An isoleucine on a helix of cytokinin riboside 5'-monophosphate phosphoribohydrolase lies at the center of the site considered here, where side chains from two helices of a 63-residue minibinder meet. All of the structures and outcomes that follow are computed, and none comes from a binding experiment.

Target sequence: MKIGIFCSANDNIDPDFFKLTAELGRWVGEQGHTLVFGGSNQGLMECIGRAAHEAGAQTVGVVPRILEAGGRVSDSVDVNIACDNLSDRKELILARSDVFVALPGGIGTLDEVFTVAAAHTIGYHRKRVVLYNMKGFWDRAIDMLDDLQCRGFIRGRWTDFITVADSLDEVVAALG

Starting binder sequence: SRIHYDEDGNEMTREQKIELLVQVALRMQGEEGYVDEDDEEYFAEHISKLSDEQIDEHMEIYF

Here is the predicted structure of the unmutated complex.
């Protein structure tokens, strides 16, 4: 399957996130899946791309032209898809992936998660996003979603669009 | 394409275009991760290696 990854490109984060990300990347490659990601040579993006590539996955990087010109493409990208901006990048990753896993990240990662979830709610697609809740990283976002649902601002259950996984085994089970 | 002008109305130099493109790169990197003090020089080094045609192509995309 084609597995889309949303994550931070920040190098200055908890080392345990790199360890867990590398384990996921190895699993992707060992299972013969395709990795679809932002293609950056930094942070968890570099980590997942390298681990998957070294384990035998085909890696598809979606890289803004200015970041490519600026030297920010991972050496672990097998197929490079150019785009002009972060909005186009997000849409291309969505179109090229069967399922998504969100690793630790910030505003850009949340934007990507909610773009997939929102498109699912309106019937644009039925693709799922898995929050890989490394060390409770997503706990506050989960609380927010529970609160929005409790207050009636989410139609149905948010767990219909977003699956939470607290371990690699749970990620694997969610990817099916 | 387009001729790009600075805030004083003069046609932009190659160096001014590079500076703007470096700022675009810094902004995009910052939205997906982190930007530190060394990143400006890193982007300037890489983007300054583009041909004038490539610089103008990127200016057309972003400006």
């Amino acid at each position: 399957m084609k597995i889309g990854i949303f994550c931070s490109a920040n190098d200055n984060i908890d080392p345990d996130f790199f360890k867990l990300t590398a384990e996921l990347g190895r699993w992707v490659g060992e299972q013969g899946h395709t990795l679809v990601f932002g293609g950056s040579n930094q942070g968890l993006m570099e980590c997942i791309g390298r681990a998957a590539h070294e384990a035998g996955a085909q890696t598809v990087g979606v890289v803004p032209r200015i970041l490519e010109a600026g030297g920010r493409v991972s050496d672990s990208v097998d197929v490079n898809i150019a785009c002009d901006n972060l909005s186009d990048r997000k849409e291309l990753i969505l179109a090229r992936s069967d399922v998504f896993v969100a690793l630790p990240g910030g505003i850009g990662t949340l934007d990507e998660v909610f773009t997939v979830a929102a498109a699912h709610t309106i019937g644009y697609h039925r693709k799922r996003v898995v929050l890989y809740n490394m060390k409770g990283f997503w706990d506050r976002a989960i609380d927010m979603l529970d609160d929005l649902q409790c207050r009636g601002f989410i139609r149905g259950r948010w767990t219909d669009f977003i699956t939470v996984a607290d371990s690699l085994d749970e990620v694997v089970a969610a990817l099916g | 394409s387009r001729i790009h002008y600075d805030e004083d109305g003069n046609e932009m130099t190659r160096e001014q275009k590079i500076e703007l493109l470096v700022q675009v790169a810094l902004r995009m990197q910052g939205e997906e991760g982190y930007v530190d003090e060394d990143d400006e020089e890193y982007f300037a080094e890489h983007i300054s290696k583009l041909s004038d045609e490539q610089i103008d192509e990127h200016m057309e995309i972003y400006f």

This isoleucine, the target's Ile66, is contacted by Leu21, Val24 and Met28 from the binder's first helix and by His58 and Tyr62 from its third. The binder's second helix lies along target Gly70, Gly71 and Arg72. Salt bridges join binder Asp39 to target Arg72 and binder Glu32 to target Arg89. Each mutant is made from the working design, the best binder so far, and is compared with it.

## Position 28

Changing methionine 28 to glutamate, in the first helix, is predicted to impair binding. The methionine rests against target Pro64, Ile66, Leu67 and Asn85, whereas the glutamate reaches only Ile66 and Leu67. A carboxylate probably sits poorly in this largely nonpolar patch, where it finds no charged partner. Met28 stays.

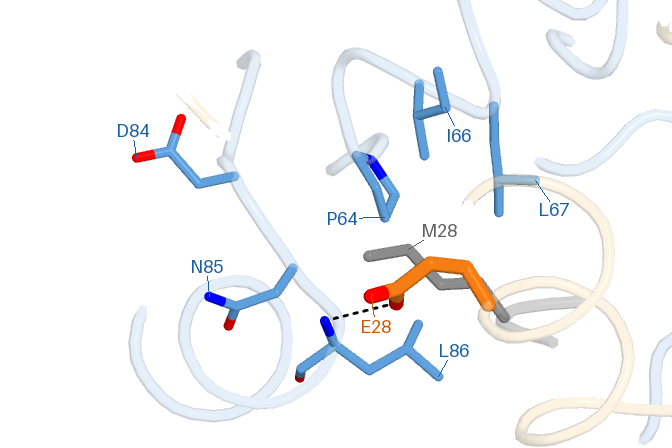
Methionine 28 to glutamate near target Pro64, Ile66 and Leu67, with the old side chain in gray, the new one in orange and target residues in blue. In every panel, a dashed line is a polar contact in that particular model; only those that persist from model to model count as bonds in the text.

## Positions 21, 43 and 61

With leucine 21 to phenylalanine, phenylalanine 43 to tyrosine and isoleucine 61 to tryptophan, the mutant is predicted to bind far worse. The original residues, one per helix, touch target Ile66, the Leu67/Gly70/Arg72 surface and Asp84, respectively. The mutant cannot be placed reliably on the target. Each replacement is larger, so crowding is plausible, but no single mutation can be blamed and none is kept.

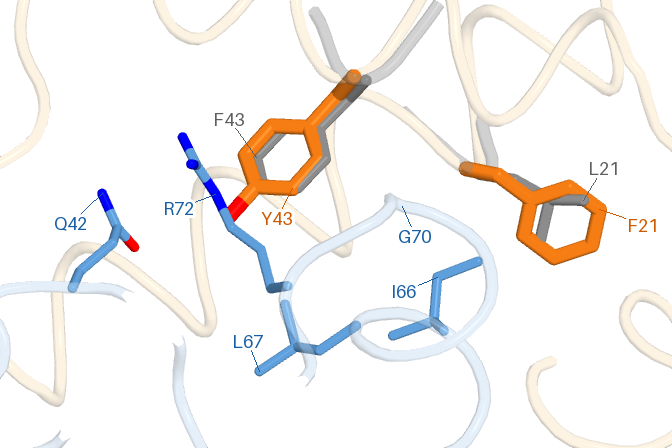
Phenylalanine 43 to tyrosine and leucine 21 to phenylalanine, with target Ile66, Leu67, Gly70 and Arg72.

## Positions 29, 42 and 62

The modelled interaction gets much weaker when glutamine 29 to tryptophan, tyrosine 42 to asparagine and tyrosine 62 to phenylalanine are combined. Trp29 trades a hydrogen bond to target Arg72 for contact with Ser40, Gln42, Leu67 and Arg72. Asn42 bonds to Arg72 in place of the Gly71 backbone. Phe62, lacking a hydroxyl, loses the hydrogen bonds to the backbone of target Ile66 and Asp84. Binder Val24 also leaves Ile66, while Glu32 gains a bond to target Ser40. The lost hydrogen bonds may matter, but the effects cannot be separated, and all three mutations are dropped.

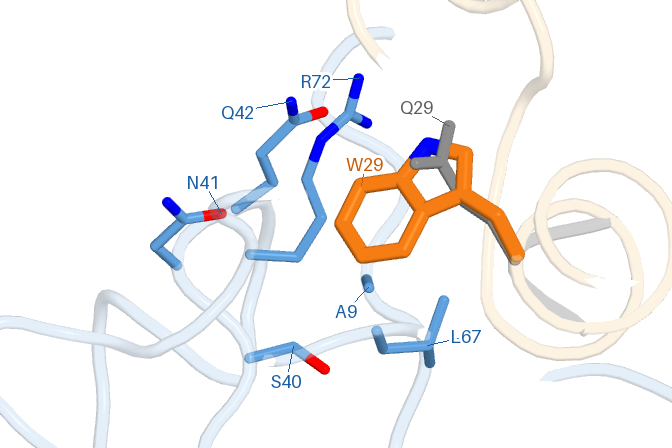
Glutamine 29 to tryptophan among target Ser40, Gln42, Leu67 and Arg72.

## Position 25

Alanine 25 to leucine is computed to be unfavorable. This first-helix alanine only grazes target Ile66 and Leu67, and leucine presses against both, as well as Gly70. Binder Ile47 gains contact with target Ala69, but Phe43 loses Leu67, and Tyr62 loses its Ile66 hydrogen bond and its packing on Asp84. The added bulk seems to displace neighboring contacts, and Ala25 remains.

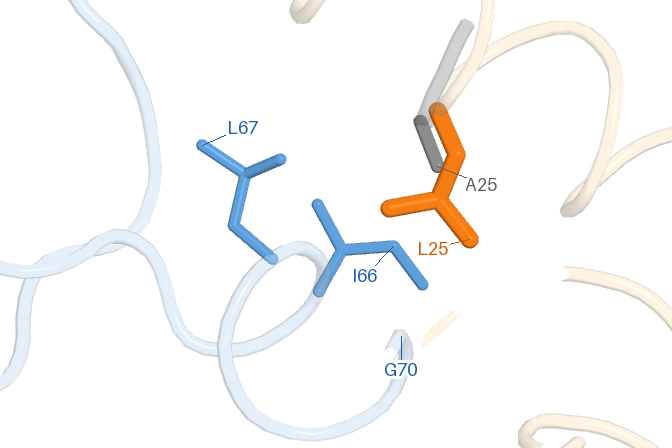
Alanine 25 to leucine beside target Ile66, Leu67 and Gly70.

## Positions 16, 58 and 60

Together, glutamine 16 to aspartate, histidine 58 to asparagine and glutamate 60 to aspartate leave predicted binding about the same. Positions 16 and 60 make no lasting target contact before or after. Asn58, in the third helix, only brushes target Arg65 and Ile66, which suggests that the histidine's closer contact contributes little. The working design is unchanged.

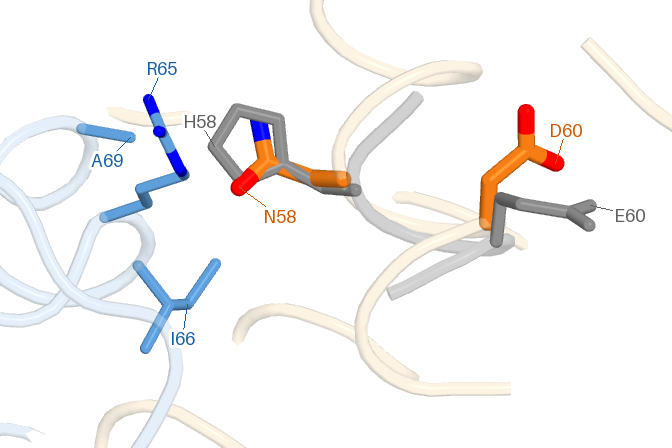
Histidine 58 to asparagine and glutamate 60 to aspartate, with target Arg65, Ile66 and Ala69.

## Position 25

Mutating alanine 25 to threonine is predicted to impair binding severely. Like alanine, threonine hardly reaches target Ile66 and Leu67, yet binder Phe43 and Tyr62 lose the same contacts as in the leucine mutant. A new hydrogen bond from binder Gln29 to target Gln42 does not compensate. Threonine's branched, polar side chain may fit this tight helical position badly, so alanine is retained.

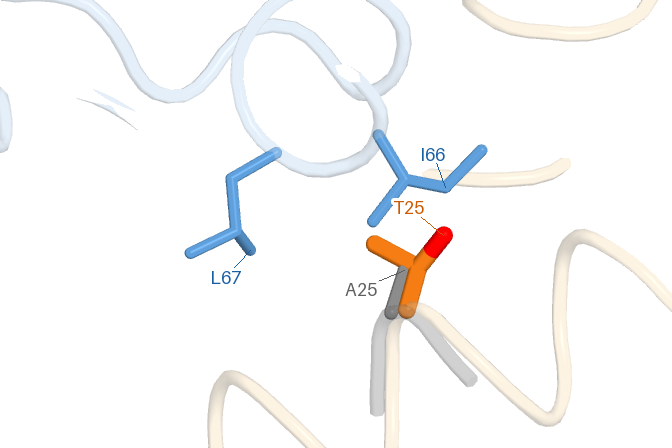
Alanine 25 to threonine next to target Ile66 and Leu67.

## Position 42

Tyrosine 42 to serine, in the second helix, is computed to be roughly neutral. The tyrosine lies against target Gly71 and Arg72 and hydrogen bonds to the Gly71 backbone, while serine makes only a hydrogen bond to Arg72. The ring thus appears dispensable, although Tyr42 stays in the working design.

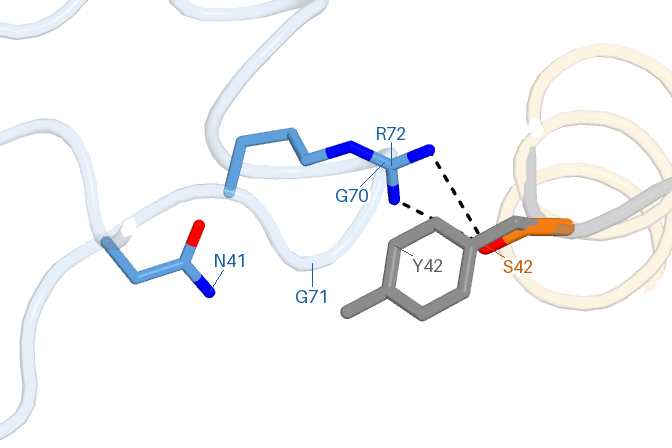
Tyrosine 42 to serine near target Gly71 and Arg72.

## Position 46

For histidine 46 to alanine, the modelled interaction is far weaker. From the second helix, the histidine covers target Gly70 and Gly71, but alanine reaches only Gly70. Glycines leave their backbone exposed, and a methyl group is probably too short to cover this stretch. His46 is kept.

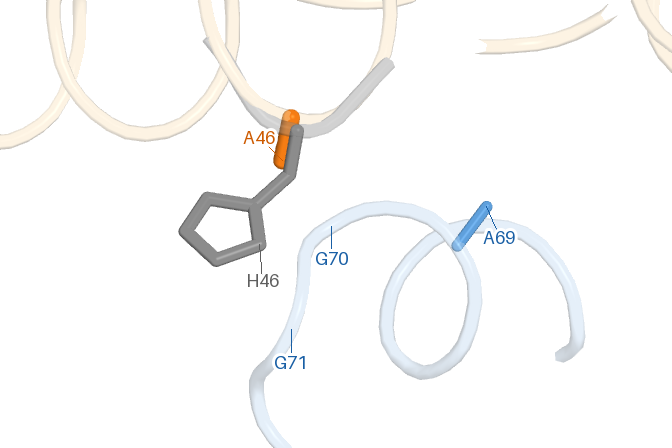
Histidine 46 to alanine opposite target Gly70 and Gly71.

## Position 58

Histidine 58 to leucine is predicted to improve binding. Both residues contact target Arg65 and Ile66, and binder Leu50 actually loosens from Ala69, so the contacts alone do not explain the gain. Leucine may better match the isoleucine and the aliphatic stem of the arginine. This mutant becomes the working design.

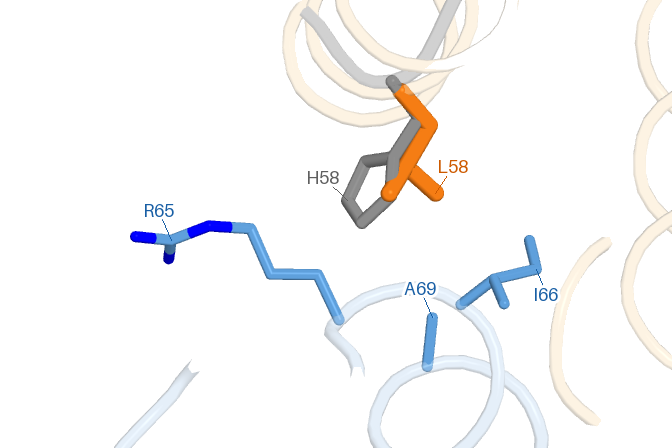
Histidine 58 to leucine beside target Arg65 and Ile66.

## Position 47

The mutant carrying isoleucine 47 to threonine is predicted to bind worse. This second-helix isoleucine lightly touches target Ile66, Ala69 and Gly70, and threonine reaches only the last two. Such slight contacts explain little, though a smaller, polar residue may support the binder's own packing less well. Ile47 remains.

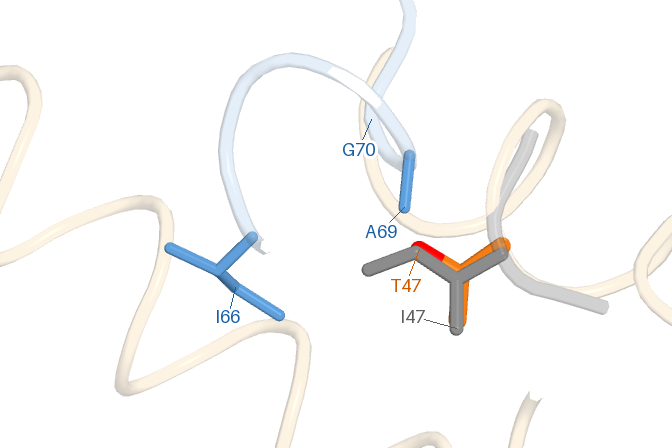
Isoleucine 47 to threonine near target Ile66, Ala69 and Gly70.

## Positions 28, 43 and 50

Combining methionine 28 to phenylalanine, phenylalanine 43 to methionine and leucine 50 to tyrosine makes the modelled interaction stronger. Phe28 keeps the methionine's current contacts with target Pro64, Ile66, Leu67 and Leu86 and adds Asn85. Met43 retains Gly70 but gives up Leu67 and Arg72, and Tyr50, in a loop, settles onto Ala69.

Elsewhere, binder Ala25 now meets target Ile66 as Leu58 withdraws from it, and Ile47 rests on Ala69 and forms a backbone-to-backbone hydrogen bond with it. The binder seems to seat more snugly, though no one mutation can be credited. All three are carried forward.

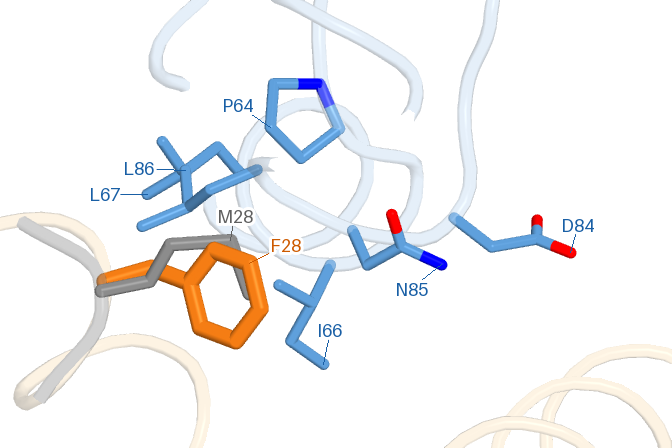
Methionine 28 to phenylalanine among target Pro64, Ile66, Leu67, Asn85 and Leu86.

## Position 31

Glutamate 31 to tyrosine, in the first helix, makes little difference to predicted binding. The glutamate touches target Leu86 and hydrogen bonds to the Gly108 backbone. Tyrosine preserves contact with both, packs against Gly108 and Asp111, and hydrogen bonds to Asp111. The extra contacts bring no evident gain, and Glu31 stays.

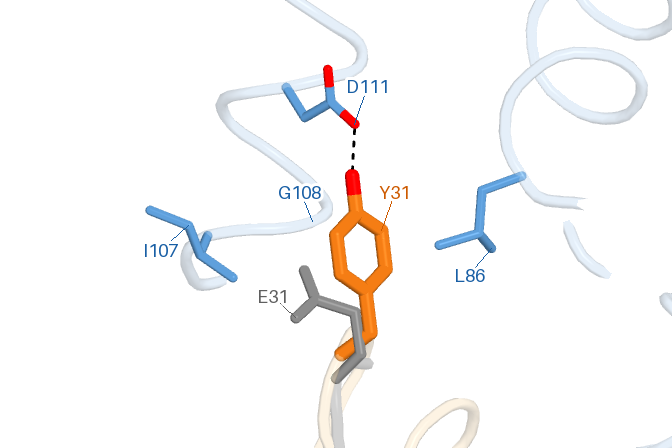
Glutamate 31 to tyrosine with target Leu86, Gly108 and Asp111.

## Positions 29, 31 and 47

The set of glutamine 29 to histidine, glutamate 31 to arginine and isoleucine 47 to valine is computed to be strongly unfavorable. His29 bonds to target Gln42 in place of Arg72, and Val47 holds Ala69 but loses Gly70. Arg31 gains a salt bridge to target Asp111, and binder Met43 reaches Arg72. The losses may outweigh these gains, but the cause is not isolated, and the set is discarded.

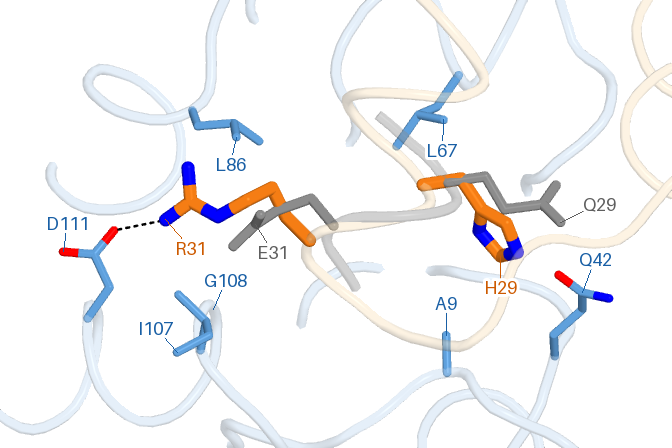
Glutamate 31 to arginine and glutamine 29 to histidine, with target Gln42, Leu86, Gly108 and Asp111.

## Position 39

With aspartate 39 to phenylalanine, the binder is predicted to bind much worse. A ring resting on target Arg72 replaces the second helix's salt bridge to it. Binder Gln29 also loses its bond to Arg72, Ala25 leaves Ile66 and Glu32 no longer packs on Ala9, although Met43 gains Leu67 and Arg72. The charge pair probably holds the arginine and its surroundings in place. Asp39 is retained.

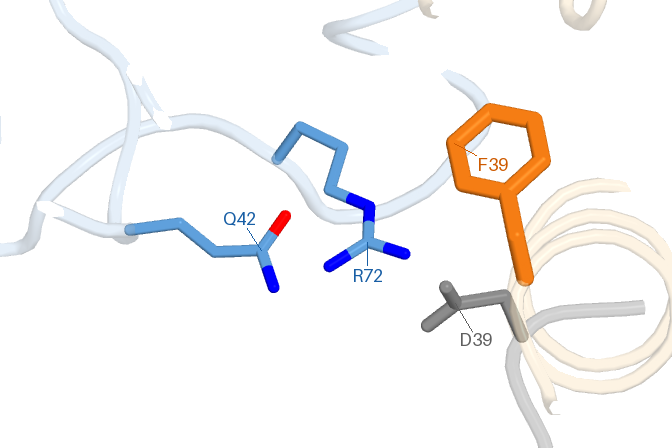
Aspartate 39 to phenylalanine near target Arg72 and Gln42.

## Position 25

Alanine 25 to lysine is predicted to impair binding greatly. The alanine now sits directly against target Ile66, and the mutant yields no trustworthy binding arrangement. Together with the leucine and threonine results, this suggests too little room for a larger side chain, with buried charge a possible further cost. Ala25 stays.

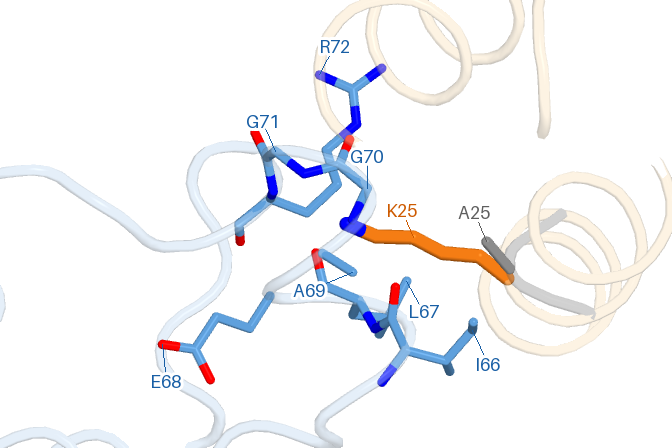
Alanine 25 to lysine, with the mutant laid onto the earlier design's pose beside target residues Ile66 through Arg72.

## Position 46

The modelled interaction is essentially unchanged by histidine 46 to asparagine. Unlike alanine, asparagine still covers both target Gly70 and Gly71, so reach appears to matter more than the imidazole ring itself. The working design keeps His46.

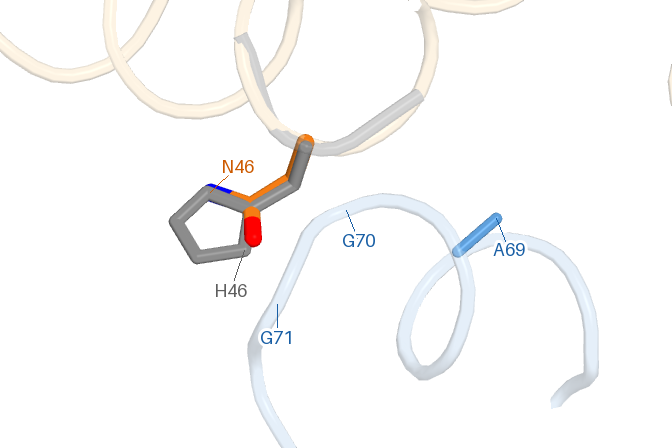
Histidine 46 to asparagine opposite target Gly70 and Gly71.

## Positions 31, 34 and 38

A mutant with glutamate 31 to tyrosine, tyrosine 34 to aspartate and aspartate 38 to alanine is predicted to bind about as well as the working design. Tyr31 repeats its earlier contacts. Asp34, in a loop, keeps touching target Asn10 and adds a hydrogen bond to it, while position 38 has no stable target contact either way. These positions seem tolerant, and none of the mutations is adopted.

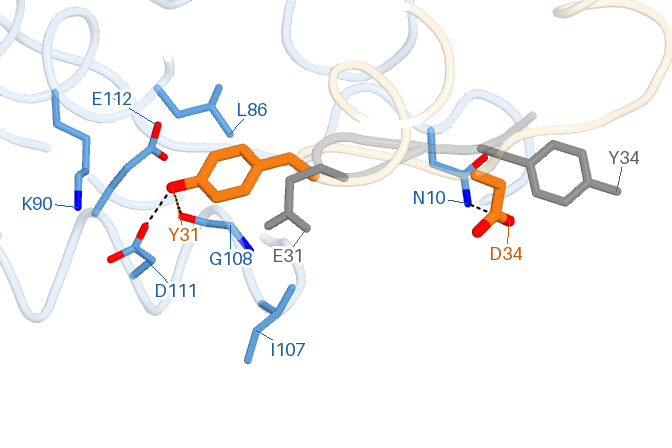
Glutamate 31 to tyrosine and tyrosine 34 to aspartate, with target Asn10, Leu86, Gly108 and Asp111.

## Position 58

Leucine 58 to glutamine weakens the modelled interaction. Both side chains lie against target Arg65, but binder Ala25 loses its contact with Ile66. Since polar histidine also fares worse than leucine, and the asparagine-containing mutant only matches histidine, a nonpolar residue appears to suit this position. Leu58 is kept.

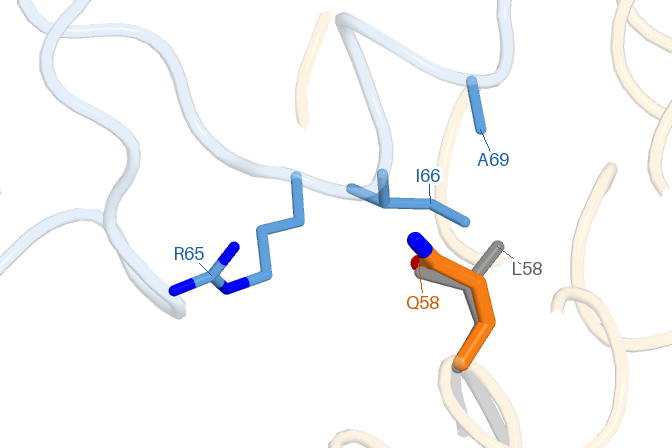
Leucine 58 to glutamine beside target Arg65 and Ile66.

## What the target favors

The best design carries histidine 58 to leucine, methionine 28 to phenylalanine, phenylalanine 43 to methionine and leucine 50 to tyrosine. It is predicted to bind far better than the starting binder, with a confidently modelled interface.

Final binder sequence: SRIHYDEDGNEMTREQKIELLVQVALRFQGEEGYVDEDDEEYMAEHISKYSDEQIDELMEIYF

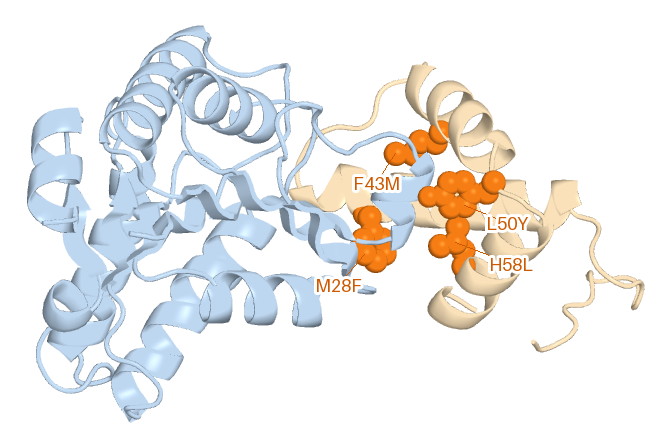
The final complex, with the target in pale blue, the binder in pale orange and the side chains that differ from the start as orange spheres.

The predictions favor close, nonpolar packing around target Ile66, supplied by binder Leu21, Val24, a small Ala25 and a large hydrophobic residue at 28, with leucine at 58 against neighboring Arg65. Along target Ala69 to Gly71, they favor isoleucine at 47 and a side chain at 46 long enough to cover both glycines. Met43 and Tyr50 also fit here, though their benefit is seen only jointly with Phe28.

Target Arg72 is best served by an acidic residue at binder position 39. The hydrogen bonds from binder Gln29 and Tyr62 and the salt bridge from Glu32 to target Arg89 persist in the best design, but are never tested by a single mutation. Binder positions 31, 34 and 42 appear more permissive. The predictions argue against enlarging position 25, placing an acid at 28, putting polar residues at 47 or 58, shortening 46 to alanine, or trading the salt bridge at 39 for an aromatic contact.